Interviewer: The target is an NTPase from Ignavibacteria, possibly a single domain of it: MAELLIFTGPVKSGKTTELMQWASTKKNIDGIFQPIIEEKRFLYHITSKTLKQFEADKKINVVEIGNYKLLQESFDWAKNILMRALEQPLDYLIIDEVGPLELEGKGLEPTITELLRNEKKFLGKIIFVVRESLLDKFIQHYKLETKYNLFKT

The starting minibinder is: MKKSYENFAIADRALKEKNKLNDETVRKSLLLEVRLLWSQANKIPADEKIKKKLRKKLKKIKKSARKKDYDAEKLAKKLKKVKKKLIKLQQ

Predicted complex (target, then binder):
């Protein structure tokens, strides 16, 4: 059965860099990171080592949150990767980050819900990165009380 | 032995795909790898003088990557040298 872990901390605490560095020491690991690089948000896929544009240059097929305009195509790319990763013999699967969009049923949804339902019987550990300010809402929304552990690198 | 090195091959991957990527994505791939190697340099159990030399090299690469006319292939080669040194120091 999959073990659920949550990596949490304050905004701009270096969580993504710390977790990426930790992930670099693991063999059977995959997932998606959202690094901010010189004020632009990107997606990074572990096993392909691919950095993908996430912020739109044009306002076409975008999801808006705060001042960000994020490419729906990039969300779709990440969701496909995560769903396929469930079928691999991974020790860890990383989702950085689950935030307000997913709590509204957007962004990486429905993939987060399907990961938690775990119909494919994934046996590895799933690591969600969640801002500390959203942790309680995340737990309540997905009904995870007593069903997770906090992750420490 | 090369697993940690392969995990930090972001710049090499971006160069392999550069015909499909815009210039800003290639630049940001170099900058992300600098950030990760900087973090690794801070964590290794090595003499502080050695760590400072590695960080100084990474700082120079960062400055070069920010230039409009940066040379992605040259900077990726410099990053590869830093990666090889870090791998040796972790043994």
């Amino acid at each position: 059965m999959a073990e659920l872990l949550i990596f949490t901390g304050p905004v701009k605490s270096g969580k993504t860099t710390e977790l990426m560095q930790w992930a670099s020491t693991k063999k059977n690991i995959d997932g998606i990171f959202q690094p901010i690089i010189e004020e632009k948000r990107f997606l990074y896929h572990i096993t392909s080592k691919t950095l993908k544009q996430f912020e739109a240059d044009k306002k076409i097929n975008v999801v808006e949150i705060g001042n960000y305009k994020l490419l729906q195509e990039s969300f779709d790319w990440a969701k496909n990767i995560l769903m396929r990763a469930l079928e691999q013999p991974l020790d860890y699967l990383i989702i950085d980050e689950v935030g307000p969009l997913e709590l509204e049923g957007k962004g990486l949804e429905p993939t987060i819900t399907e990961l938690l339902r775990n119909e494919k019987k994934f046996l590895g550990k799933i690591i969600f990165v969640v801002r500390e300010s959203l942790l309680d809402k995340f737990i309540q929304h997905y009904k995870l009380e007593t069903k997770y552990n906090l992750f420490k690198t | 032995m090369k697993k940690s090195y392969e995990n930090f091959a972001i710049a090499d991957r971006a160069l392999k795909e550069k015909n499909k990527l815009n210039d800003e994505t290639v630049r940001k791939s170099l900058l992300l790898e600098v950030r990760l190697l900087w973090s690794q340099a801070n964590k290794i159990p090595a003499d502080e003088k050695i760590k400072k030399k590695l960080r100084k090299k990474l700082k120079k690469i960062k400055k070069s990557a920010r230039k409009k006319d940066y040379d992605a292939e040259k900077l990726a080669k410099k990053l590869k040298k830093v990666k090889k040194k870090l791998i040796k120091l972790q043994q």

Designer: All the structures and changes in binding here are computed predictions, not measurements.

Interviewer: Does Lys28→Ala make this a better or a worse binder?

Designer: A better one, by prediction. In the binder's second helix, Lys28 lies against target Ile37, Glu38 and Phe42. Alanine keeps the two hydrophobic partners, and binder Thr25 now reaches Phe42 too. A small nonpolar side chain probably lets the helix settle onto this patch. This design becomes the baseline.

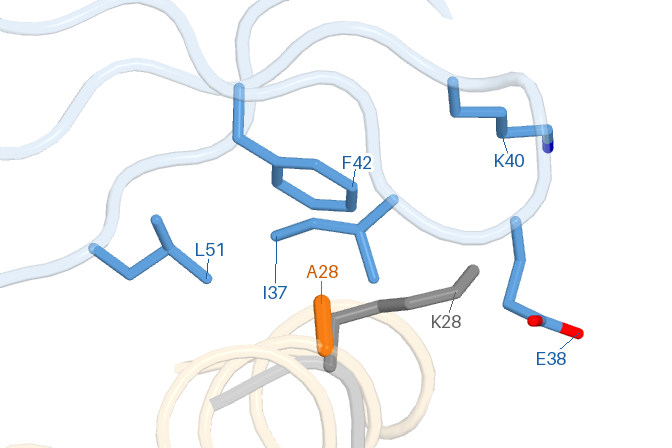
Lys28→Ala beside target Ile37, Glu38 and Phe42, with the old side chain gray, the new one orange and target residues blue. Dashes in these pictures mark polar contacts in a single prediction; the description keeps to bonds found in a majority of the models.

Interviewer: Does Glu6→Ser weaken binding?

Designer: No, predicted binding is about unchanged. Glu6, in the binder's opening loop, only grazes target Lys49, so little is lost when serine makes no lasting contact. The baseline stays.

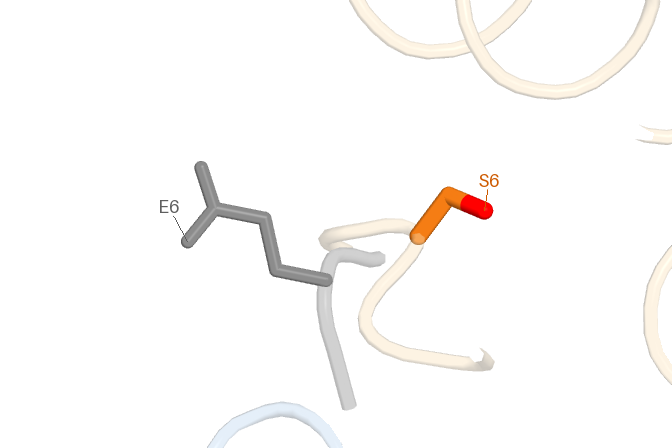
Glu6→Ser, with the old binder laid onto the new pose and no target residue near enough to draw.

Interviewer: Where does Ser4→Asn/Thr25→Gln land relative to the baseline?

Designer: Below it, in the prediction. Binder position 4 loses touch with target Ser24. In the second helix, Thr25 rests on target Phe42 and Leu51, whereas glutamine lies against target Gln53. Leaving that hydrophobic pair may be costly, though this design cannot separate the two swaps.

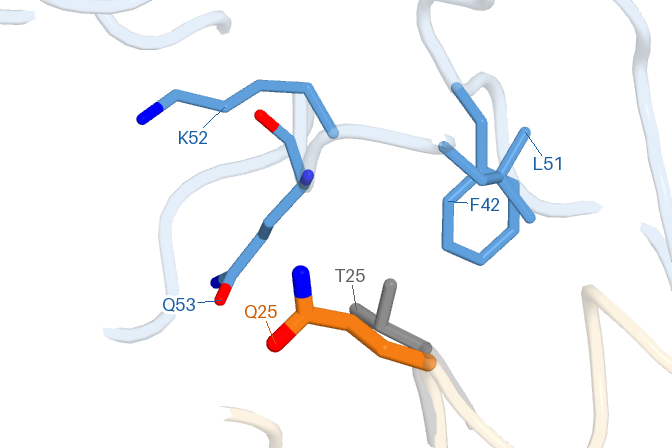
Thr25→Gln with target Phe42, Leu51 and Gln53.

Interviewer: Would it bind better or worse after Lys3→Val?

Designer: Neither; predicted binding is similar. Neither side chain holds the target steadily from this loop position. Binder Gln40 gains a hydrogen bond to target Gln21 while binder Phe8 loses contact with it, and the baseline stands.

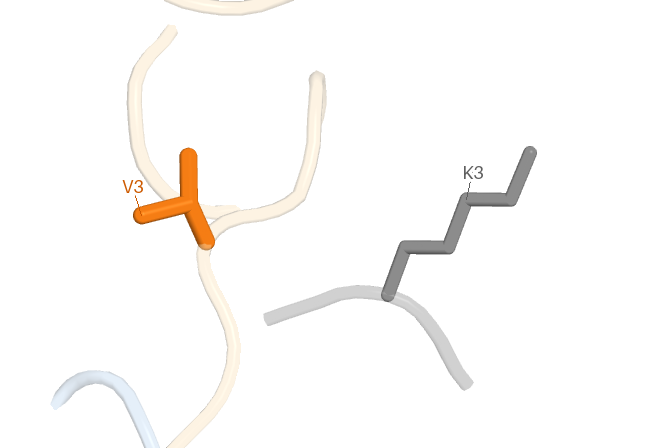
Lys3→Val, with the old binder overlaid on the new pose and no target residue in range.

Interviewer: Would Lys2→Pro be a gain or a loss?

Designer: Neither is predicted. Proline restricts the backbone, but this end of the binder seems to tolerate that, and neither residue has a stable partner on the target.

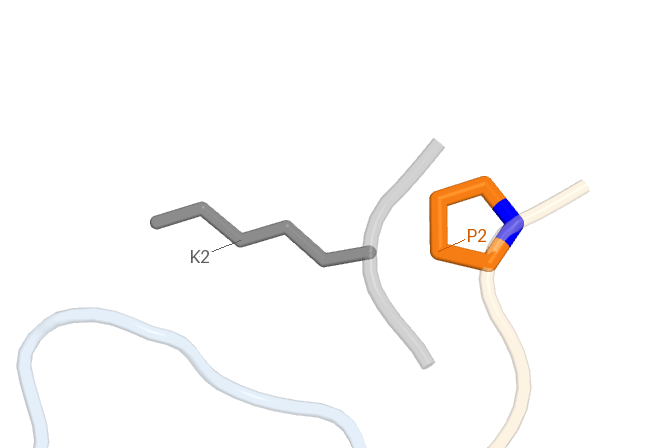
Lys2→Pro, with the old binder superposed on the new pose and no target residue close by.

Interviewer: What do you predict for Phe8→Ile/Arg66→Met?

Designer: Probably no change in engagement. In the binder's loop, isoleucine keeps target Ser24 but gives up Gln21. In its third helix, methionine still touches target Glu38, without arginine's salt bridge. Neither the ring nor that charge pair looks essential.

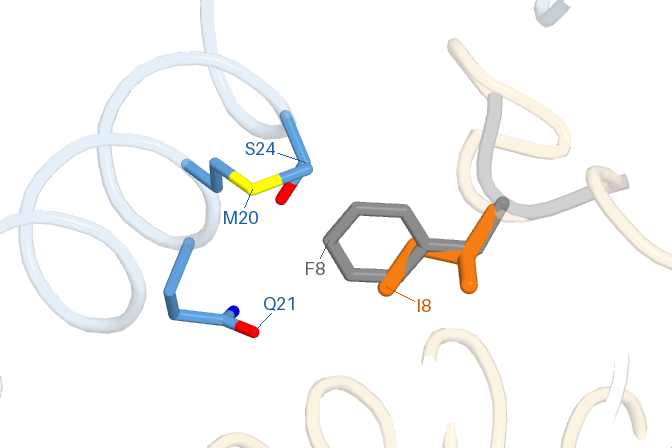
Phe8→Ile with target Met20, Gln21 and Ser24.

Interviewer: Is the binder better or worse with Phe8→Tyr/Glu24→Asp?

Designer: It is predicted to stay comparable. Tyrosine loses Phe8's contacts with target Gln21 and Ser24, again suggesting an undemanding position. In the second helix, the shorter aspartate keeps the salt bridge to target Lys40 and no longer sits near the like charge of target Asp57. The baseline is unchanged.

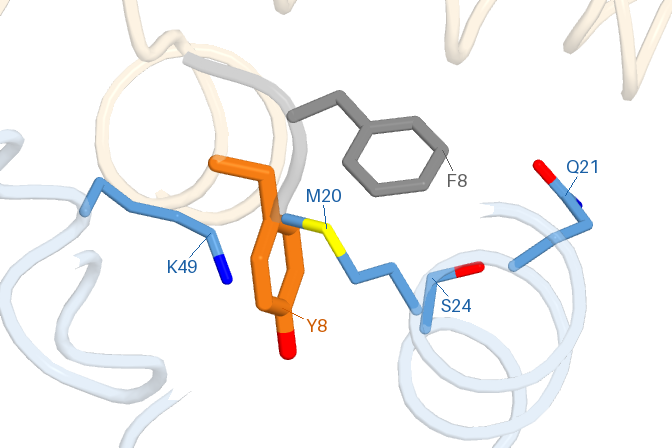
Phe8→Tyr with target Met20, Gln21, Ser24 and Lys49.

Interviewer: Does Arg13→His/Leu31→Trp make it a weaker binder?

Designer: Yes, weaker in the model. In the first helix, histidine keeps arginine's contacts with target Ser48 and Lys49 and adds a backbone hydrogen bond. In the second, tryptophan covers target Ile37 and Glu38, as leucine does. But binder Thr25 loses target Phe42, and binder Arg66 no longer packs against Glu38. The large ring may unseat the helix, though either swap could be responsible.

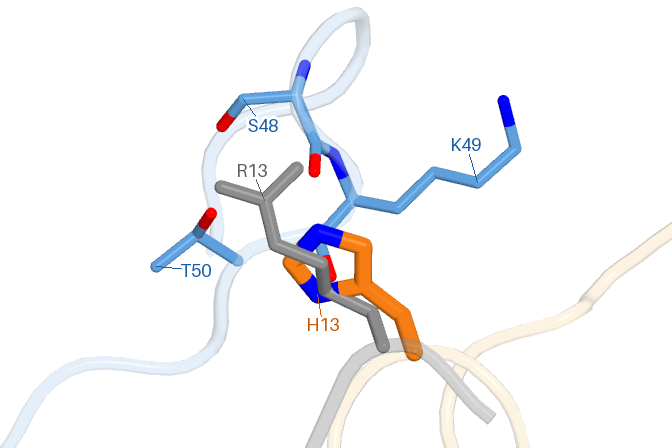
Arg13→His with target Ser48, Lys49 and Thr50.

Interviewer: How does Leu32→Trp/Arg66→Asn compare with the baseline?

Designer: It is predicted to fall below it. Binder Leu32 sits among target Met20, Pro35, Ile37 and Tyr44, and tryptophan finds no new partner there. Asparagine loses the salt bridge and only brushes target Glu38. Since the Met66 design manages without that bridge, I suspect crowding at 32, but asparagine's poorer packing could also matter.

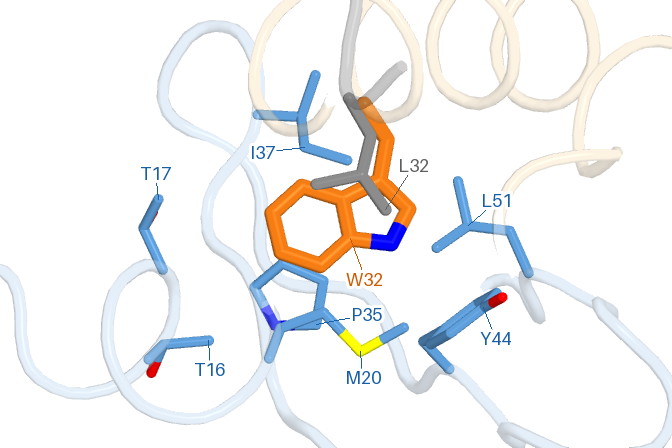
Leu32→Trp among target Met20, Pro35, Ile37 and Tyr44.

Interviewer: Would binding be better or worse after Lys3→Val/Asn7→Lys?

Designer: Better, the prediction says. Asn7 only skims the target. Lysine lies against target Ser24 and hydrogen-bonds to the backbone of target Lys26, while its own backbone bonds to target Tyr44. Binder Ser4 also gains a backbone-to-backbone bond with Ser24. Val3 makes only glancing contact and changes little alone, so Lys7 probably brings the gain by fastening the loop. Both swaps enter the baseline.

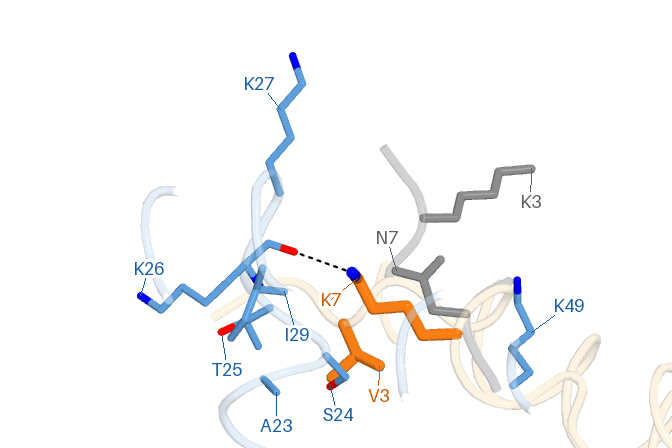
Asn7→Lys and Lys3→Val with target Ser24, Thr25, Lys26 and Lys27.

Interviewer: Is Asn22→Ser a gain or a loss?

Designer: Neither, as modelled. Asn22, in the loop before the binder's second helix, hydrogen-bonds to target Gln53, which serine hardly reaches. That bond seems worth little, perhaps because water can replace it.

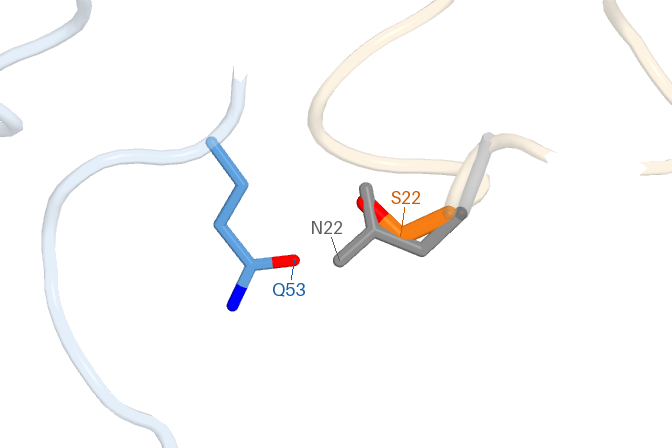
Asn22→Ser beside target Gln53.

Interviewer: Predict the effect of Met1→Gln/Ala28→Val.

Designer: Probably weaker engagement. Glutamine at the binder's tip settles against target Thr25. Valine keeps target Ile37 and Phe42 and adds Leu51, but binder Thr25 loses Phe42, a contact also missing with Lys28. That suggests position 28 does best small, although the swaps are not separated.

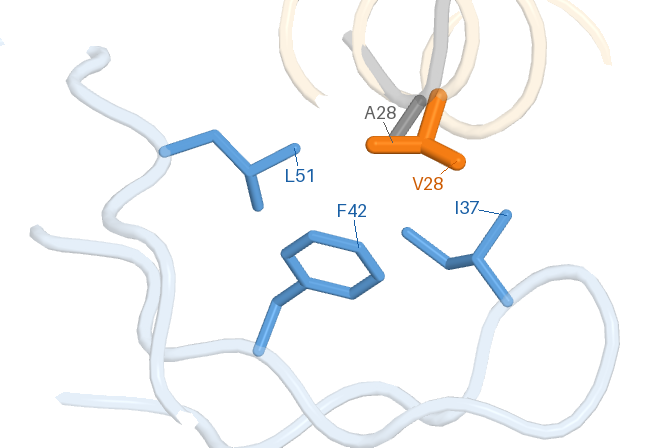
Ala28→Val with target Ile37, Phe42 and Leu51.

Interviewer: Does Lys7→Asp/Arg13→Asn give a better or a worse binder?

Designer: A worse one is predicted. Aspartate loses the hydrogen bonds to target Lys26 and Tyr44, and binder Ser4 loses its bond to target Ser24. A short acid cannot donate to a backbone carbonyl as lysine can. Asn13 bonds to the backbone of target Ser48 and Lys49 but stops packing against Lys49, so both swaps may contribute.

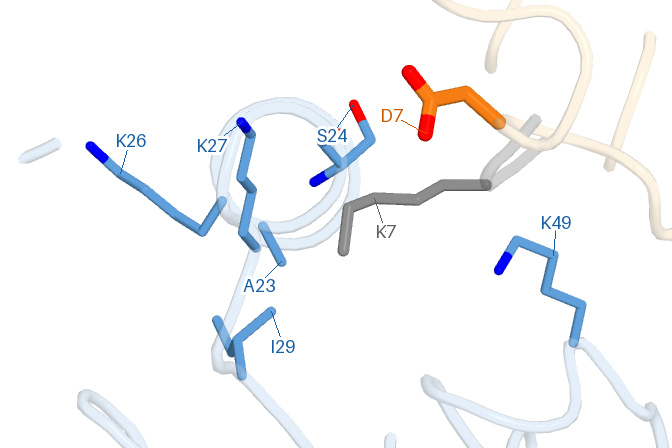
Lys7→Asp with target Ser24, Lys26, Lys27 and Lys49.

Interviewer: Does Lys7→Arg weaken it?

Designer: No, computed binding holds about level. Arginine keeps lysine's contacts and adds a hydrogen bond to the backbone of target Lys27, without evident benefit. Either long, positive donor seems to suit, and the baseline keeps lysine.

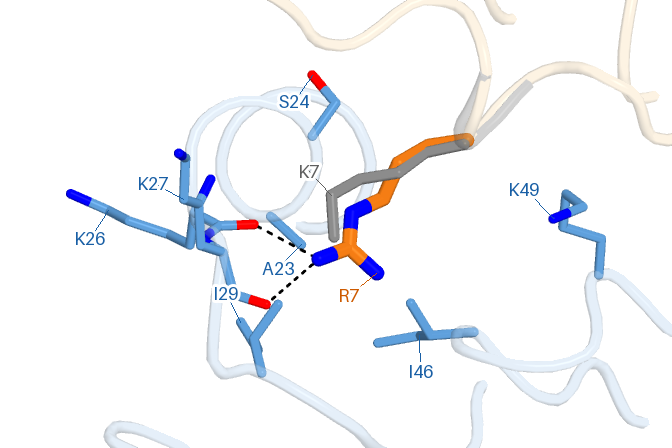
Lys7→Arg with target Ser24, Lys26 and Lys27.

Interviewer: Where does Ser4→Asn land by itself?

Designer: On par, by prediction. The bond to target Ser24 runs between backbones, so it survives the swap. This points to Thr25→Gln as the trouble in the earlier pair, though the baseline has changed since.

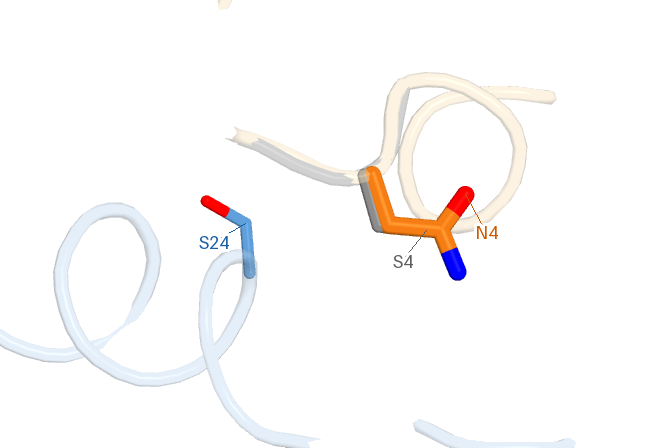
Ser4→Asn beside target Ser24.

Interviewer: Better or worse after Lys2→Thr/Ile10→Tyr?

Designer: Far worse, according to the model. Binder position 2 only brushes the target either way. Ile10, in the first helix, rests on target Tyr44. Tyrosine keeps that contact and reaches target Met20, but binder Ala9 loses target Lys49 and binder Ser39 loses target Gln21. The larger ring may wedge the surfaces apart, making it the likelier cause.

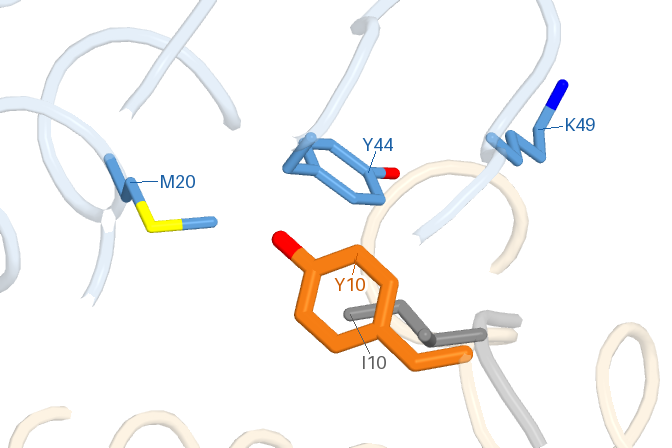
Ile10→Tyr with target Met20, Tyr44 and Lys49.

Interviewer: Would Ile10→Glu be a gain or a loss?

Designer: A large predicted loss. Glutamate lets go of target Tyr44 and the pose shifts. Binder Ser4 and Lys7 both lose target Ser24, and Lys7 loses its bond to target Lys26. With a charge and a big ring both faring badly, this spot seems to need a compact hydrophobe.

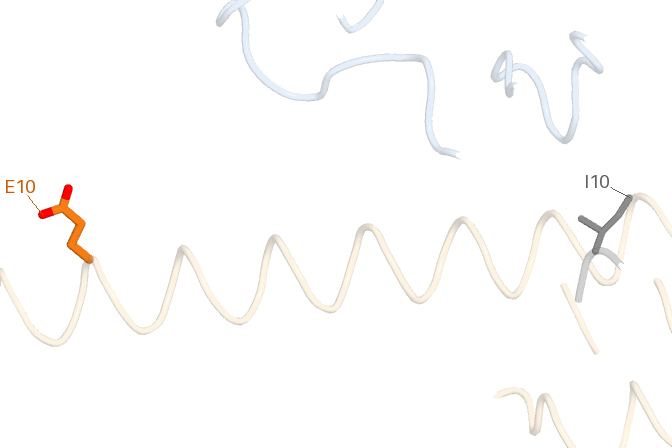
Ile10→Glu, with the old binder laid onto the new pose and no target residue near enough to show.

Interviewer: Which design is best overall?

Designer: The one carrying Lys3→Val/Asn7→Lys/Lys28→Ala. It is predicted to bind far better than the start, with a confidently modelled interface: MKVSYEKFAIADRALKEKNKLNDETVRASLLLEVRLLWSQANKIPADEKIKKKLRKKLKKIKKSARKKDYDAEKLAKKLKKVKKKLIKLQQ

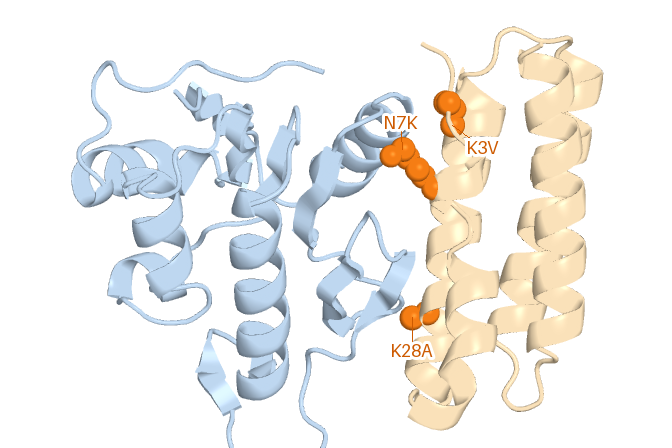
The final complex, target pale blue and binder pale orange, with the changed side chains as orange spheres.

Interviewer: What does this target want from a binder?

Designer: The predictions favor closely fitted, modest side chains on its hydrophobic surface. Binder Ile10 rests on target Tyr44, binder Leu32 among target Met20, Pro35, Ile37 and Tyr44, and binder Leu31 on target Ile37 and Glu38. Alanine at binder position 28 appears to leave room for binder Thr25 on target Phe42 and Leu51. In the binder's loop, they favor lysine or arginine at 7, reaching the backbone of target Lys26. Binder positions 2, 3, 4, 6, 8 and 22 look more forgiving.

Above all, they argue against an acid at binder position 10. On the less certain evidence of paired swaps, they also disfavor large rings at 10, 31 and 32, valine at 28, glutamine at 25, aspartate at 7 and replacing Arg13. Touching more of this target does not by itself improve predicted binding.